# Mutations of an antibody Fv against a core-binding domain

The target is a core-binding (CB) domain-containing protein from Gammaproteobacteria.

Target (residues unprefixed): MEKEIFTNDSECRKCLEPLQRKFEGYLARNLSPRTVRKQTTIIGLFIDFLCFDCALKNLDEITVGMANSYFRRWYISKIGDATESELKTAIKKFFVFLDEEMGIRNEKVLCSFKRK

Starting Fv (heavy chain H: and light chain L:, each numbered sequentially): VH: EVKLHQSGAELVNPGASVKISCKAPGYYFKYSTIEWVKQRPGHGLEWIGEIYPKNGLANYNEKFKDKATFTADTSSNTAYMQLSSLTSDDSAVYYCAKNSFRYWGQGTTVTVSS VL: DIELTQSPSSMYASLGERVTITCKASQDVDEKLNWFQQKPGKSPKTLIYHANKLQDGVPSRFSGSGSGQDYSLIISSLEFEDMGIYYCLQSSGDTDTFGGGTKLELK

Backbone model:
């Protein structure tokens, strides 16, 4: 199967947008509407960060730094309306969702959530 | 310092509607929720709800879901709250806030005539 | 809804005193707790956000602490301009809720 390659930032955002919507549905199975909206918003901003700040070319290029310290630093600097714990939780749930529901496994990022 | 600017005081008749605006400067307006708060003398502060301007998703306090409607215009960096079917209980100062309540507007006094 | 209980409801303090105001939540709010100051006729002013982060432009004599259900606002050395009403707010639950306020007056 051919991997997704994004030719520009706008295409990156359009290609990743369905993942945000599917993630919202995944969260809604077990979480309150407000929590779903909050975590989905954080992930929408994560996708914006990946596409417009990191110029992501495909999903395989997401590094541990992008998913963790770089995104959290960016988010706190630009938005600053969520705790570090909220950011970590949303990102972890998103990568678990990608693995469990979409067959998209980023081993390095998933392993980073098990470290102290 | 980030400052939110609200529309001016309103004196309105019972049963009418009013629309309060809240303008927030900055490139990142659309990426953080606008919060709405009611304050009446002797009743403390009450959260009305919030709106995420980028996509218009709103979350309402159940108490206010039939009273308040939120909208946002990202091209003008302005959020709006419409209050409908006004009664004397709606007479209050209304605040907007942003970025997890880090910044507040100056307040808009709504007075519903008796 | 998550209930916030502020203590004390009012207090008198002298200039230079260390003042502590507490906010107890009915359940864990995961440090999603803010502290505000409000003076008569003015909008609330944020002092502390997310339990312990000092808002820009707020003097360093203000600090916040706590986790879980128990949170405190601390004024290390009270100044005349610190008189007013102090509120806590939690944003963890489905509905944001405010504490009842603590009125701080000069002794």
């Amino acid at each position: 199967m051919e991997k997704e390659i994004f030719t520009n930032d706008s295409e990156c955002r359009k290609c990743l947008e369905p993942l945000q919507r599917k993630f919202e549905g995944y969260l809604a199975r077990n979480l309150s509407p407000r929590t779903v909206r909050k975590q989905t918003t954080i992930i929408g901003l994560f996708i914006d960060f990946l596409c417009f700040d990191c110029a992501l070319k495909n999903l395989d290029e997401i590094t541990v730094g992008m998913a963790n310290s770089y995104f959290r630093r960016w988010y706190i600097s630009k938005i600053g309306d969520a705790t570090e714990s909220e950011l970590k939780t949303a990102i972890k749930k998103f990568f678990v969702f990608l693995d469990e529901e979409m067959g998209i496994r980023n081993e390095k990022v998933l392993c980073s959530f098990k470290r102290k | 310092e980030v400052k939110l600017h609200q529309s001016g005081a309103e004196l309105v008749n019972p049963g009418a509607s009013v629309k309060i605006s809240c303008k927030a400067p900055g490139y990142y307006f659309k990426y953080s929720t606008i919060e709405w708060v009611k304050q009446r003398p002797g009743h403390g502060l009450e959260w009305i709800g919030e709106i995420y301007p980028k996509n218009g998703l709103a979350n309402y306090n159940e108490k206010f879901k039939d009273k308040a409607t939120f909208t946002a215009d990202t091209s003008s960096n302005t959020a709006y709250m419409q209050l409908s079917s006004l009664t004397s209980d709606d007479s209050a100062v209304y605040y907007c806030a942003k970025n997890s309540f880090r910044y507040w507007g100056q307040g808009t006094t709504v007075t519903v005539s008796s | 809804d998550i209930e916030l209980t502020q203590s004390p409801s009012s207090m008198y303090a002298s200039l230079g005193e260390r003042v502590t105001i507490t906010c107890k939540a009915s359940q864990d709010v995961d440090e999603k707790l803010n502290w505000f100051q409000q003076k008569p006729g003015k909008s609330p002013k944020t002092l502390i956000y997310h339990a312990n982060k000092l808002q820009d432009g707020v003097p360093s004599r203000f600090s916040g602490s706590g986790s879980g259900q128990d949170y405190s606002l601390i004024i290390s050395s009270l100044e005349f301009e610190d008189m007013g009403i102090y509120y806590c707010l939690q944003s963890s639950g489905d509905t944001d809720t405010f504490g009842g306020g603590t009125k701080l007056e000069l002794k």

All structures and binding changes described here are computed predictions, not laboratory measurements.

## L:D96S

The predicted consequence of L:D96S is weakened binding. In the starting design, L:D96 in CDR-L3 forms a salt bridge with R34, on a target helix. Serine removes the negative charge, and the model cannot place the mutant reliably, which suggests that this design depends on the charge pair. The starting design remains the incumbent, the best design so far.

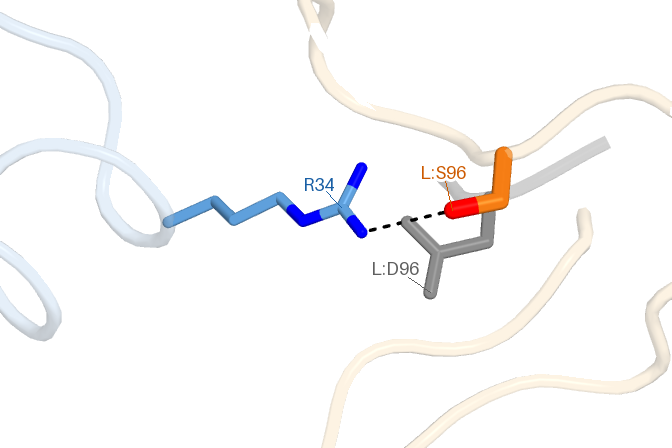
L:D96S beside target R34, with the old side chain in gray, the new one in orange and the target in blue. In every panel, a dashed line is a polar contact in that particular model; the text follows the consensus of the predictions, so the two can differ.

## H:N55D + H:L57G

Against the incumbent, H:N55D + H:L57G is predicted to bind more strongly. Neither CDR-H2 residue has a steady target contact beforehand; afterwards H:D55 still has none and H:G57 only grazes R37. Elsewhere, H:N59 gains a hydrogen bond to R37 and the H:T33 backbone gains one to D81, while L:H50 loses contact with D81. Removing the leucine may let the loop settle against R37, and the added acid may suit that basic surface, but the two effects are not separated. Both mutations are carried forward.

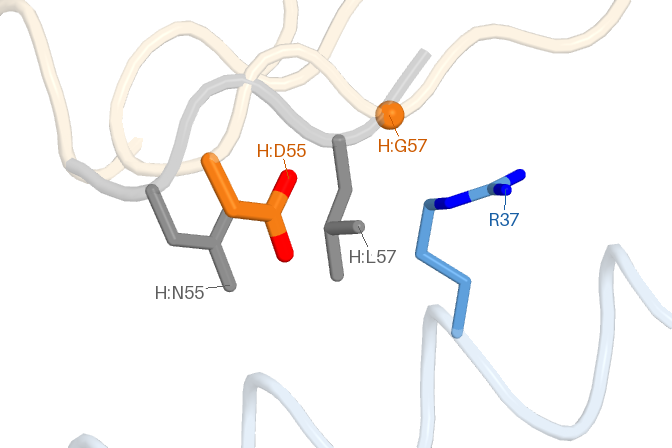
H:L57G and H:N55D near target R37.

## H:G57Y + H:S100R

Introduced into the incumbent, H:G57Y + H:S100R impairs predicted binding. H:Y57 rests against R37, and H:D55 gains a salt bridge to it. In CDR-H3, H:R100 keeps the serine's contact with D81 but brings a positive charge close to R34 and K38. H:W47 and H:N59 lose contact with R34, and the H:T33 bond to D81 disappears. Charge repulsion plausibly outweighs the gains, although the tyrosine may also contribute. Neither mutation is kept.

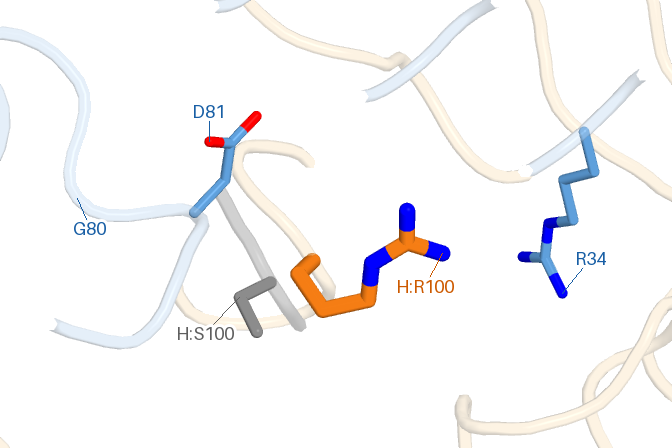
H:S100R with target R34, G80 and D81.

## H:N59D + L:K32H

The mutant H:N59D + L:K32H shows a large loss of predicted affinity. In the incumbent, H:N59 lies against R34 and hydrogen-bonds to R37, while L:K32 in CDR-L1 forms a salt bridge with E86. The mutant has no dependable modelled arrangement. A shorter, mostly neutral histidine would be a poor substitute for lysine opposite E86, but the aspartate cannot be cleared of a share in the loss. The pair is dropped.

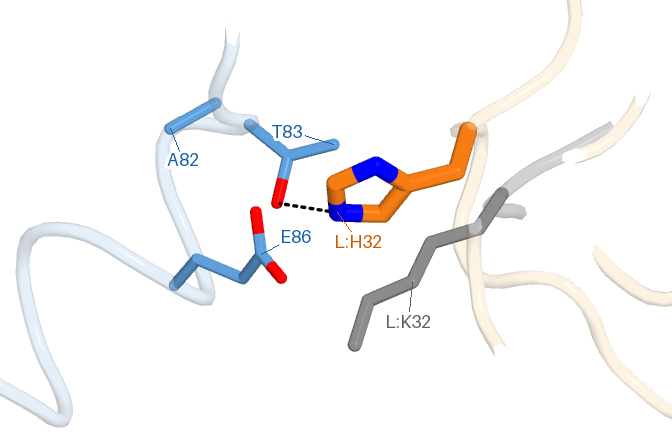
L:K32H with target A82, T83 and E86.

## H:E50D + L:D94G

Given H:E50D + L:D94G, the model expects greatly diminished binding. Both original residues engage R34, H:E50 by a salt bridge and L:D94 by a backbone hydrogen bond. The mutant's position on the target is unresolved. Aspartate may be too short to reach R34, and glycine may loosen CDR-L3 while removing another acid. The incumbent stands.

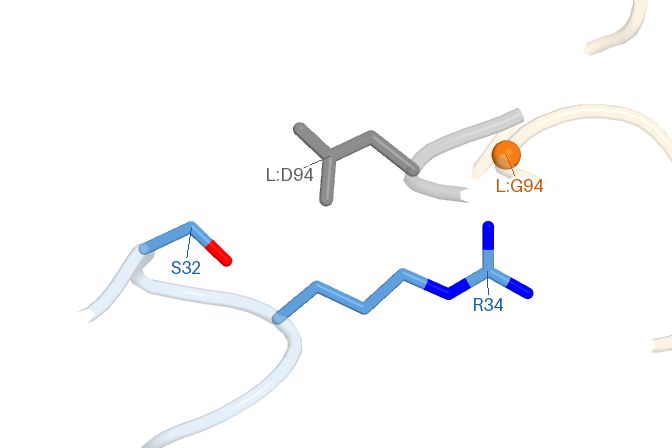
L:D94G with target S32 and R34.

## H:Y28M + L:D94N

For H:Y28M + L:D94N, the prediction is sharply reduced binding. H:Y28 in CDR-H1 lies against the helical residues K78 and I79, and methionine gives up its flat aromatic face. Asparagine keeps the shape of L:D94 but not its charge. No trustworthy complex emerges, so the contacts cannot assign the loss to either change, and both are discarded.

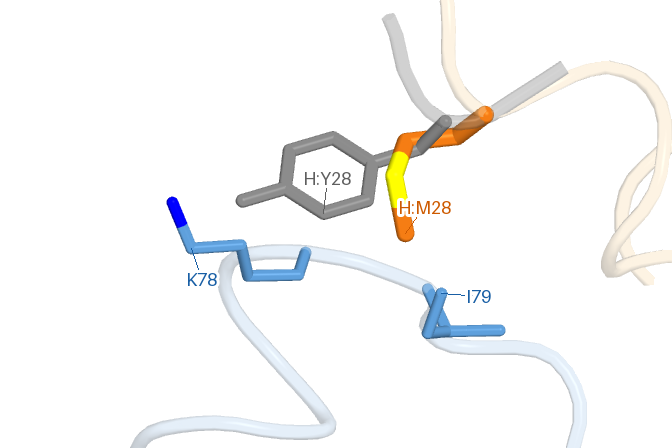
H:Y28M with target K78 and I79.

## L:H50V + L:T95W

The expected consequence of L:H50V + L:T95W is weaker binding. L:H50 in CDR-L2 sits against T83, whereas valine only brushes the target loop at G80, A82 and T83. Tryptophan at L:95 contacts R34 as lightly as threonine does. New contacts form from H:D55 to R37, H:R102 to the I79 backbone and L:Y49 to G80, but H:W47 and H:N59 leave R34, and H:T33 loses its bond to D81. The rearrangement appears to be a poor trade and is not adopted.

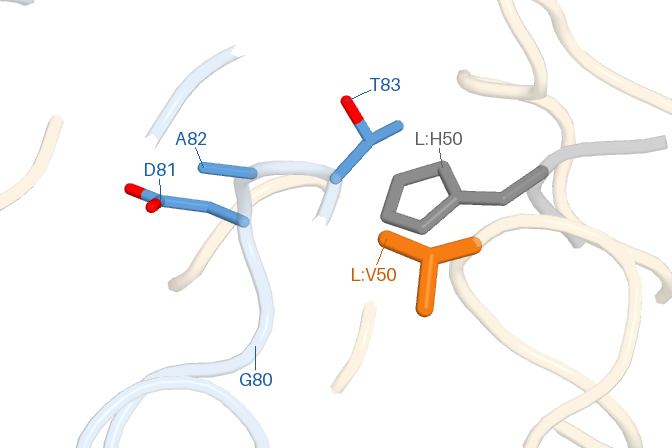
L:H50V with target G80, D81, A82 and T83.

## H:Y28W + H:Y52L

Compared with the incumbent, H:Y28W + H:Y52L is stronger in the model. Tryptophan retains the contacts with K78 and I79 and extends to W74, consistent with a larger ring covering more of this largely nonpolar patch. In CDR-H2, H:Y52 lies against T41, whereas the smaller leucine meets R37. Either change could supply the gain, and the double mutant becomes the incumbent.

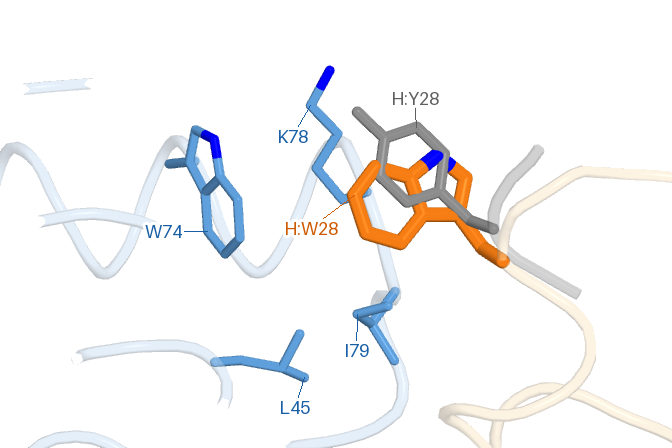
H:Y28W with target L45, W74, K78 and I79.

## H:N99Q

Placed in the incumbent, H:N99Q leaves predicted binding essentially unaltered. Both amides hydrogen-bond from CDR-H3 to the I79 backbone, so the site seems to accommodate an extra methylene without benefiting from it. H:N99 is retained.

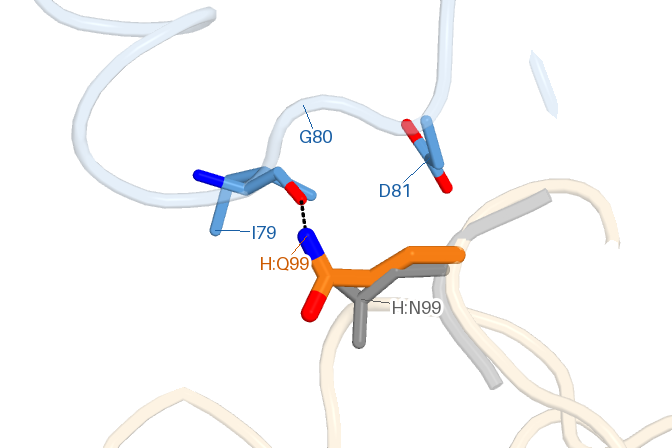
H:N99Q with target I79, G80 and D81.

## H:L52F + L:D96F

The mutant H:L52F + L:D96F loses predicted affinity. H:F52 contacts T41 rather than R37, as the original tyrosine does, and L:F96 replaces the salt bridge to R34 with simple packing. H:W28 gains L45, H:D55 pairs with R37 and the H:S100 backbone bonds to D81, but H:Y31 leaves I79, and H:W47 and H:N59 leave R34. Poorer accommodation of R34 is a plausible cause, though neither phenylalanine is tested alone. Both are dropped.

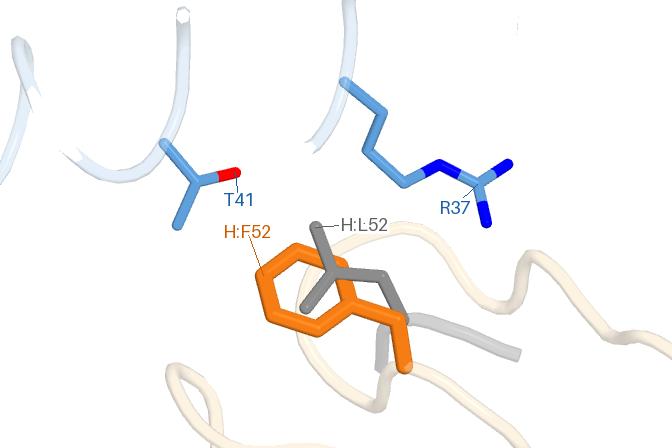
H:L52F with target R37 and T41.

## H:S32A

With H:S32A, the model expects much weaker binding. Serine and alanine at this CDR-H1 position both lie against D81, so the contacts alone do not explain the loss. However, H:S32 hydrogen-bonds to D81 in the starting design, which suggests that its hydroxyl matters beside the carboxylate. Serine stays.

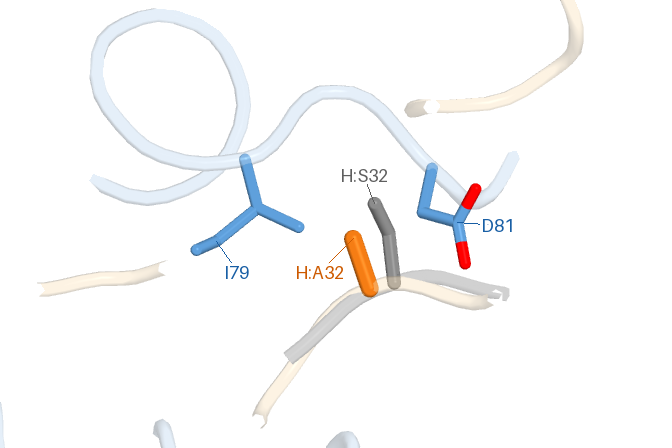
H:S32A with target I79 and D81.

## H:N99T + L:H50L

The prediction for H:N99T + L:H50L is a steep reduction in binding. In the incumbent, H:N99 bonds to the I79 backbone and L:H50 covers D81, A82 and T83. The mutant cannot be positioned with confidence. Threonine may not reach the backbone, and leucine may fit the polar loop less well than histidine. Neither is kept.

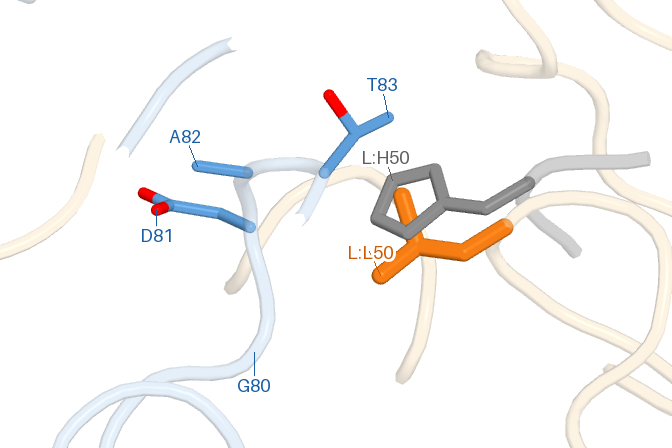
L:H50L with target G80, D81, A82 and T83.

## H:D55N + H:N99D

The modelled consequence of H:D55N + H:N99D is roughly preserved binding. Either residue at H:55 only skims R37. H:D99 trades the hydrogen bond to the I79 backbone for one to the G80 backbone and also rests against G80. Unless the two effects cancel, the charge at H:55 matters little and H:99 can use either backbone partner. The incumbent is unchanged.

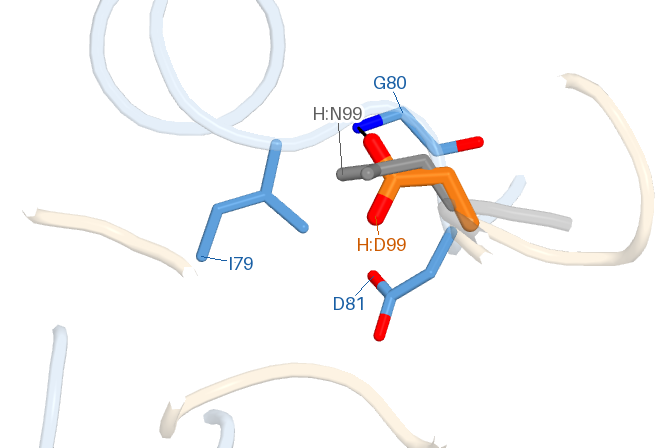
H:N99D with target I79, G80 and D81.

## L:D96S

Against the present incumbent, L:D96S is predicted to bind more strongly. Serine replaces the salt bridge to R34 with a hydrogen bond. The L:T95 backbone also bonds to R34 and H:R102 bonds to the G80 backbone, while H:Y31 loses I79.

The same mutation weakens predicted binding in the starting design, so its effect depends on the heavy-chain changes made since. With those in place, and H:E50 still supplying a negative charge, a small neutral residue may let CDR-L3 fit R34 better. The mutation is carried forward.

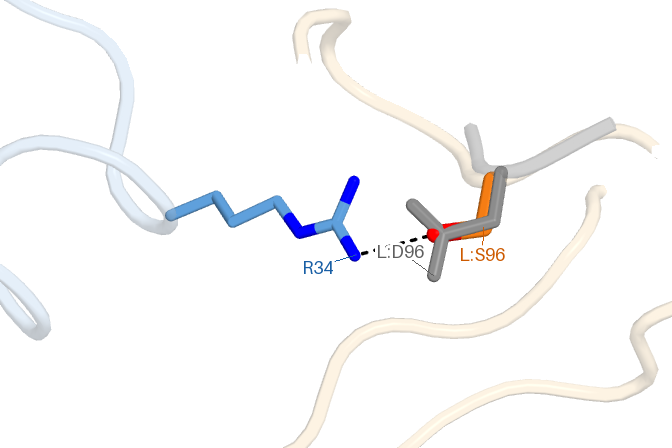
L:D96S beside target R34.

## H:S32K + H:A58G

Introduced into the incumbent, H:S32K + H:A58G severely impairs predicted binding. H:S32 hydrogen-bonds to D81, but lysine, despite its complementary charge, lies against I79 instead. H:58 remains marginal to R37. H:S100 gains a bond to the D81 backbone and H:R102 loses its bond to G80. Together with H:S32A, this points to a need for a short hydroxyl side chain, although the glycine may contribute. The pair is rejected.

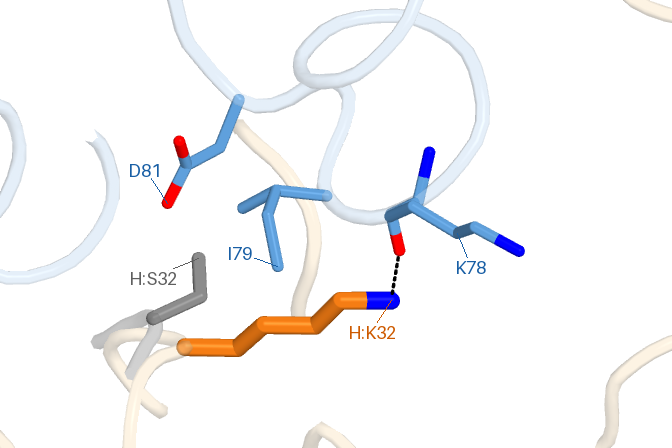
H:S32K with target K78, I79 and D81.

## L:S96Y

The mutant L:S96Y shows a large drop in predicted affinity. Tyrosine still hydrogen-bonds to R34, but bonds are lost from H:N59 to R37, H:R102 to G80 and L:D94 to target S32. The ring probably displaces the surrounding interface, in line with the loss seen in the mutant containing L:F96. L:S96 is retained.

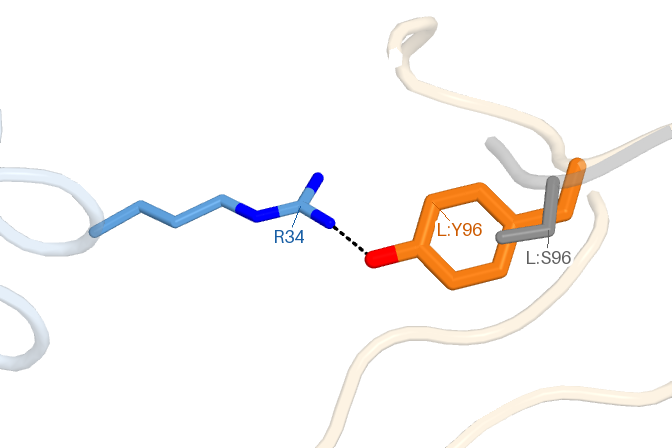
L:S96Y beside target R34, with the previous binder superimposed on the new pose.

## H:D55R

Given H:D55R, the model expects far weaker binding. H:D55 has only a glancing contact with R37, yet the arginine mutant finds no reliable placement. Since designs with asparagine or aspartate here are both tolerated, the likely problem is a long, positive side chain beside R37. Aspartate stays.

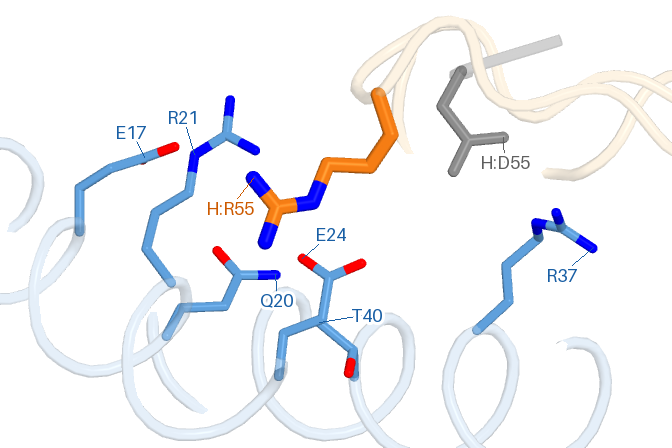
H:D55R with target E17, Q20, R21, E24, R37 and T40.

## H:S100L

For H:S100L, the prediction is strongly reduced binding. H:S100 sits against D81, and the leucine mutant yields no credible complex. As the mutant containing H:R100 also fares worse, this polar site probably has little room for a large side chain. The incumbent is kept.

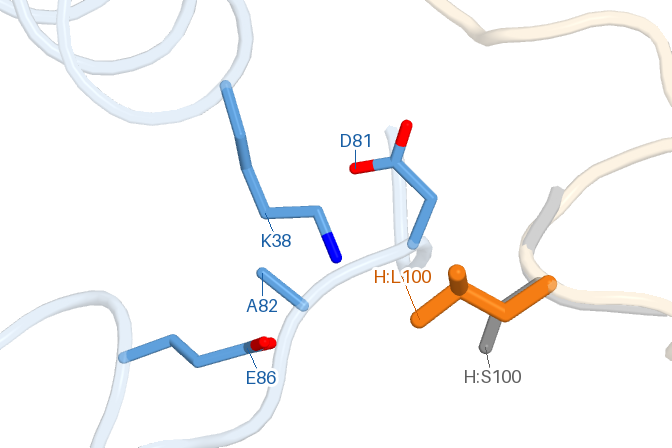
H:S100L with target K38, D81, A82 and E86.

## Final design

The best design carries H:Y28W + H:Y52L + H:N55D + H:L57G + L:D96S. It is predicted to bind far better than the starting design, and its modelled interface is moderately confident.

Final Fv: VH: EVKLHQSGAELVNPGASVKISCKAPGYWFKYSTIEWVKQRPGHGLEWIGEILPKDGGANYNEKFKDKATFTADTSSNTAYMQLSSLTSDDSAVYYCAKNSFRYWGQGTTVTVSS VL: DIELTQSPSSMYASLGERVTITCKASQDVDEKLNWFQQKPGKSPKTLIYHANKLQDGVPSRFSGSGSGQDYSLIISSLEFEDMGIYYCLQSSGDTSTFGGGTKLELK

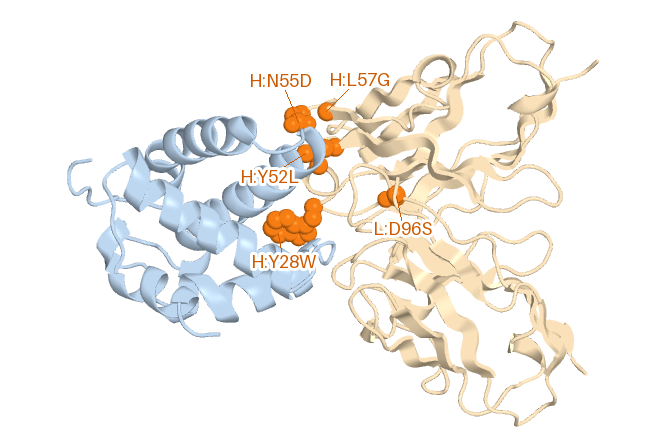
The final complex, with the target in pale blue, the binder in pale orange and the side chains that differ from the start as orange spheres.

## What the predictions favor

Around R34 and R37, the predictions favor acidic and compact polar partners. H:E50 forms the salt bridge to R34, the L:G93 and L:T95 backbones hydrogen-bond to it, and H:N59 contacts both arginines. L:D94 bonds to target S32. Serine is preferred at L:96, but only in the altered heavy-chain background. Leucine at H:52 and glycine at H:57 accompany gains, each as part of a pair.

Along the I79 to T83 segment, they favor serine at H:32 and H:100 beside D81, an amide or possibly aspartate at H:99 for backbone bonding, and histidine at L:50. H:R102 adds a bond to G80. On the neighboring helix, L:K32 pairs with E86 and L:D30 bonds to S85.

The patch formed by L45, W74, K78 and I79 appears to suit aromatic residues, with H:W28 spanning it and H:Y31 against L45.

The clearest changes to avoid are removal of the H:32 hydroxyl, bulk at H:100 or L:96, and added positive charge near R34 and R37. Changes to H:E50, H:N59, L:K32, L:H50 and L:D94 also accompany predicted losses, but only in double mutants, so their individual importance is less certain.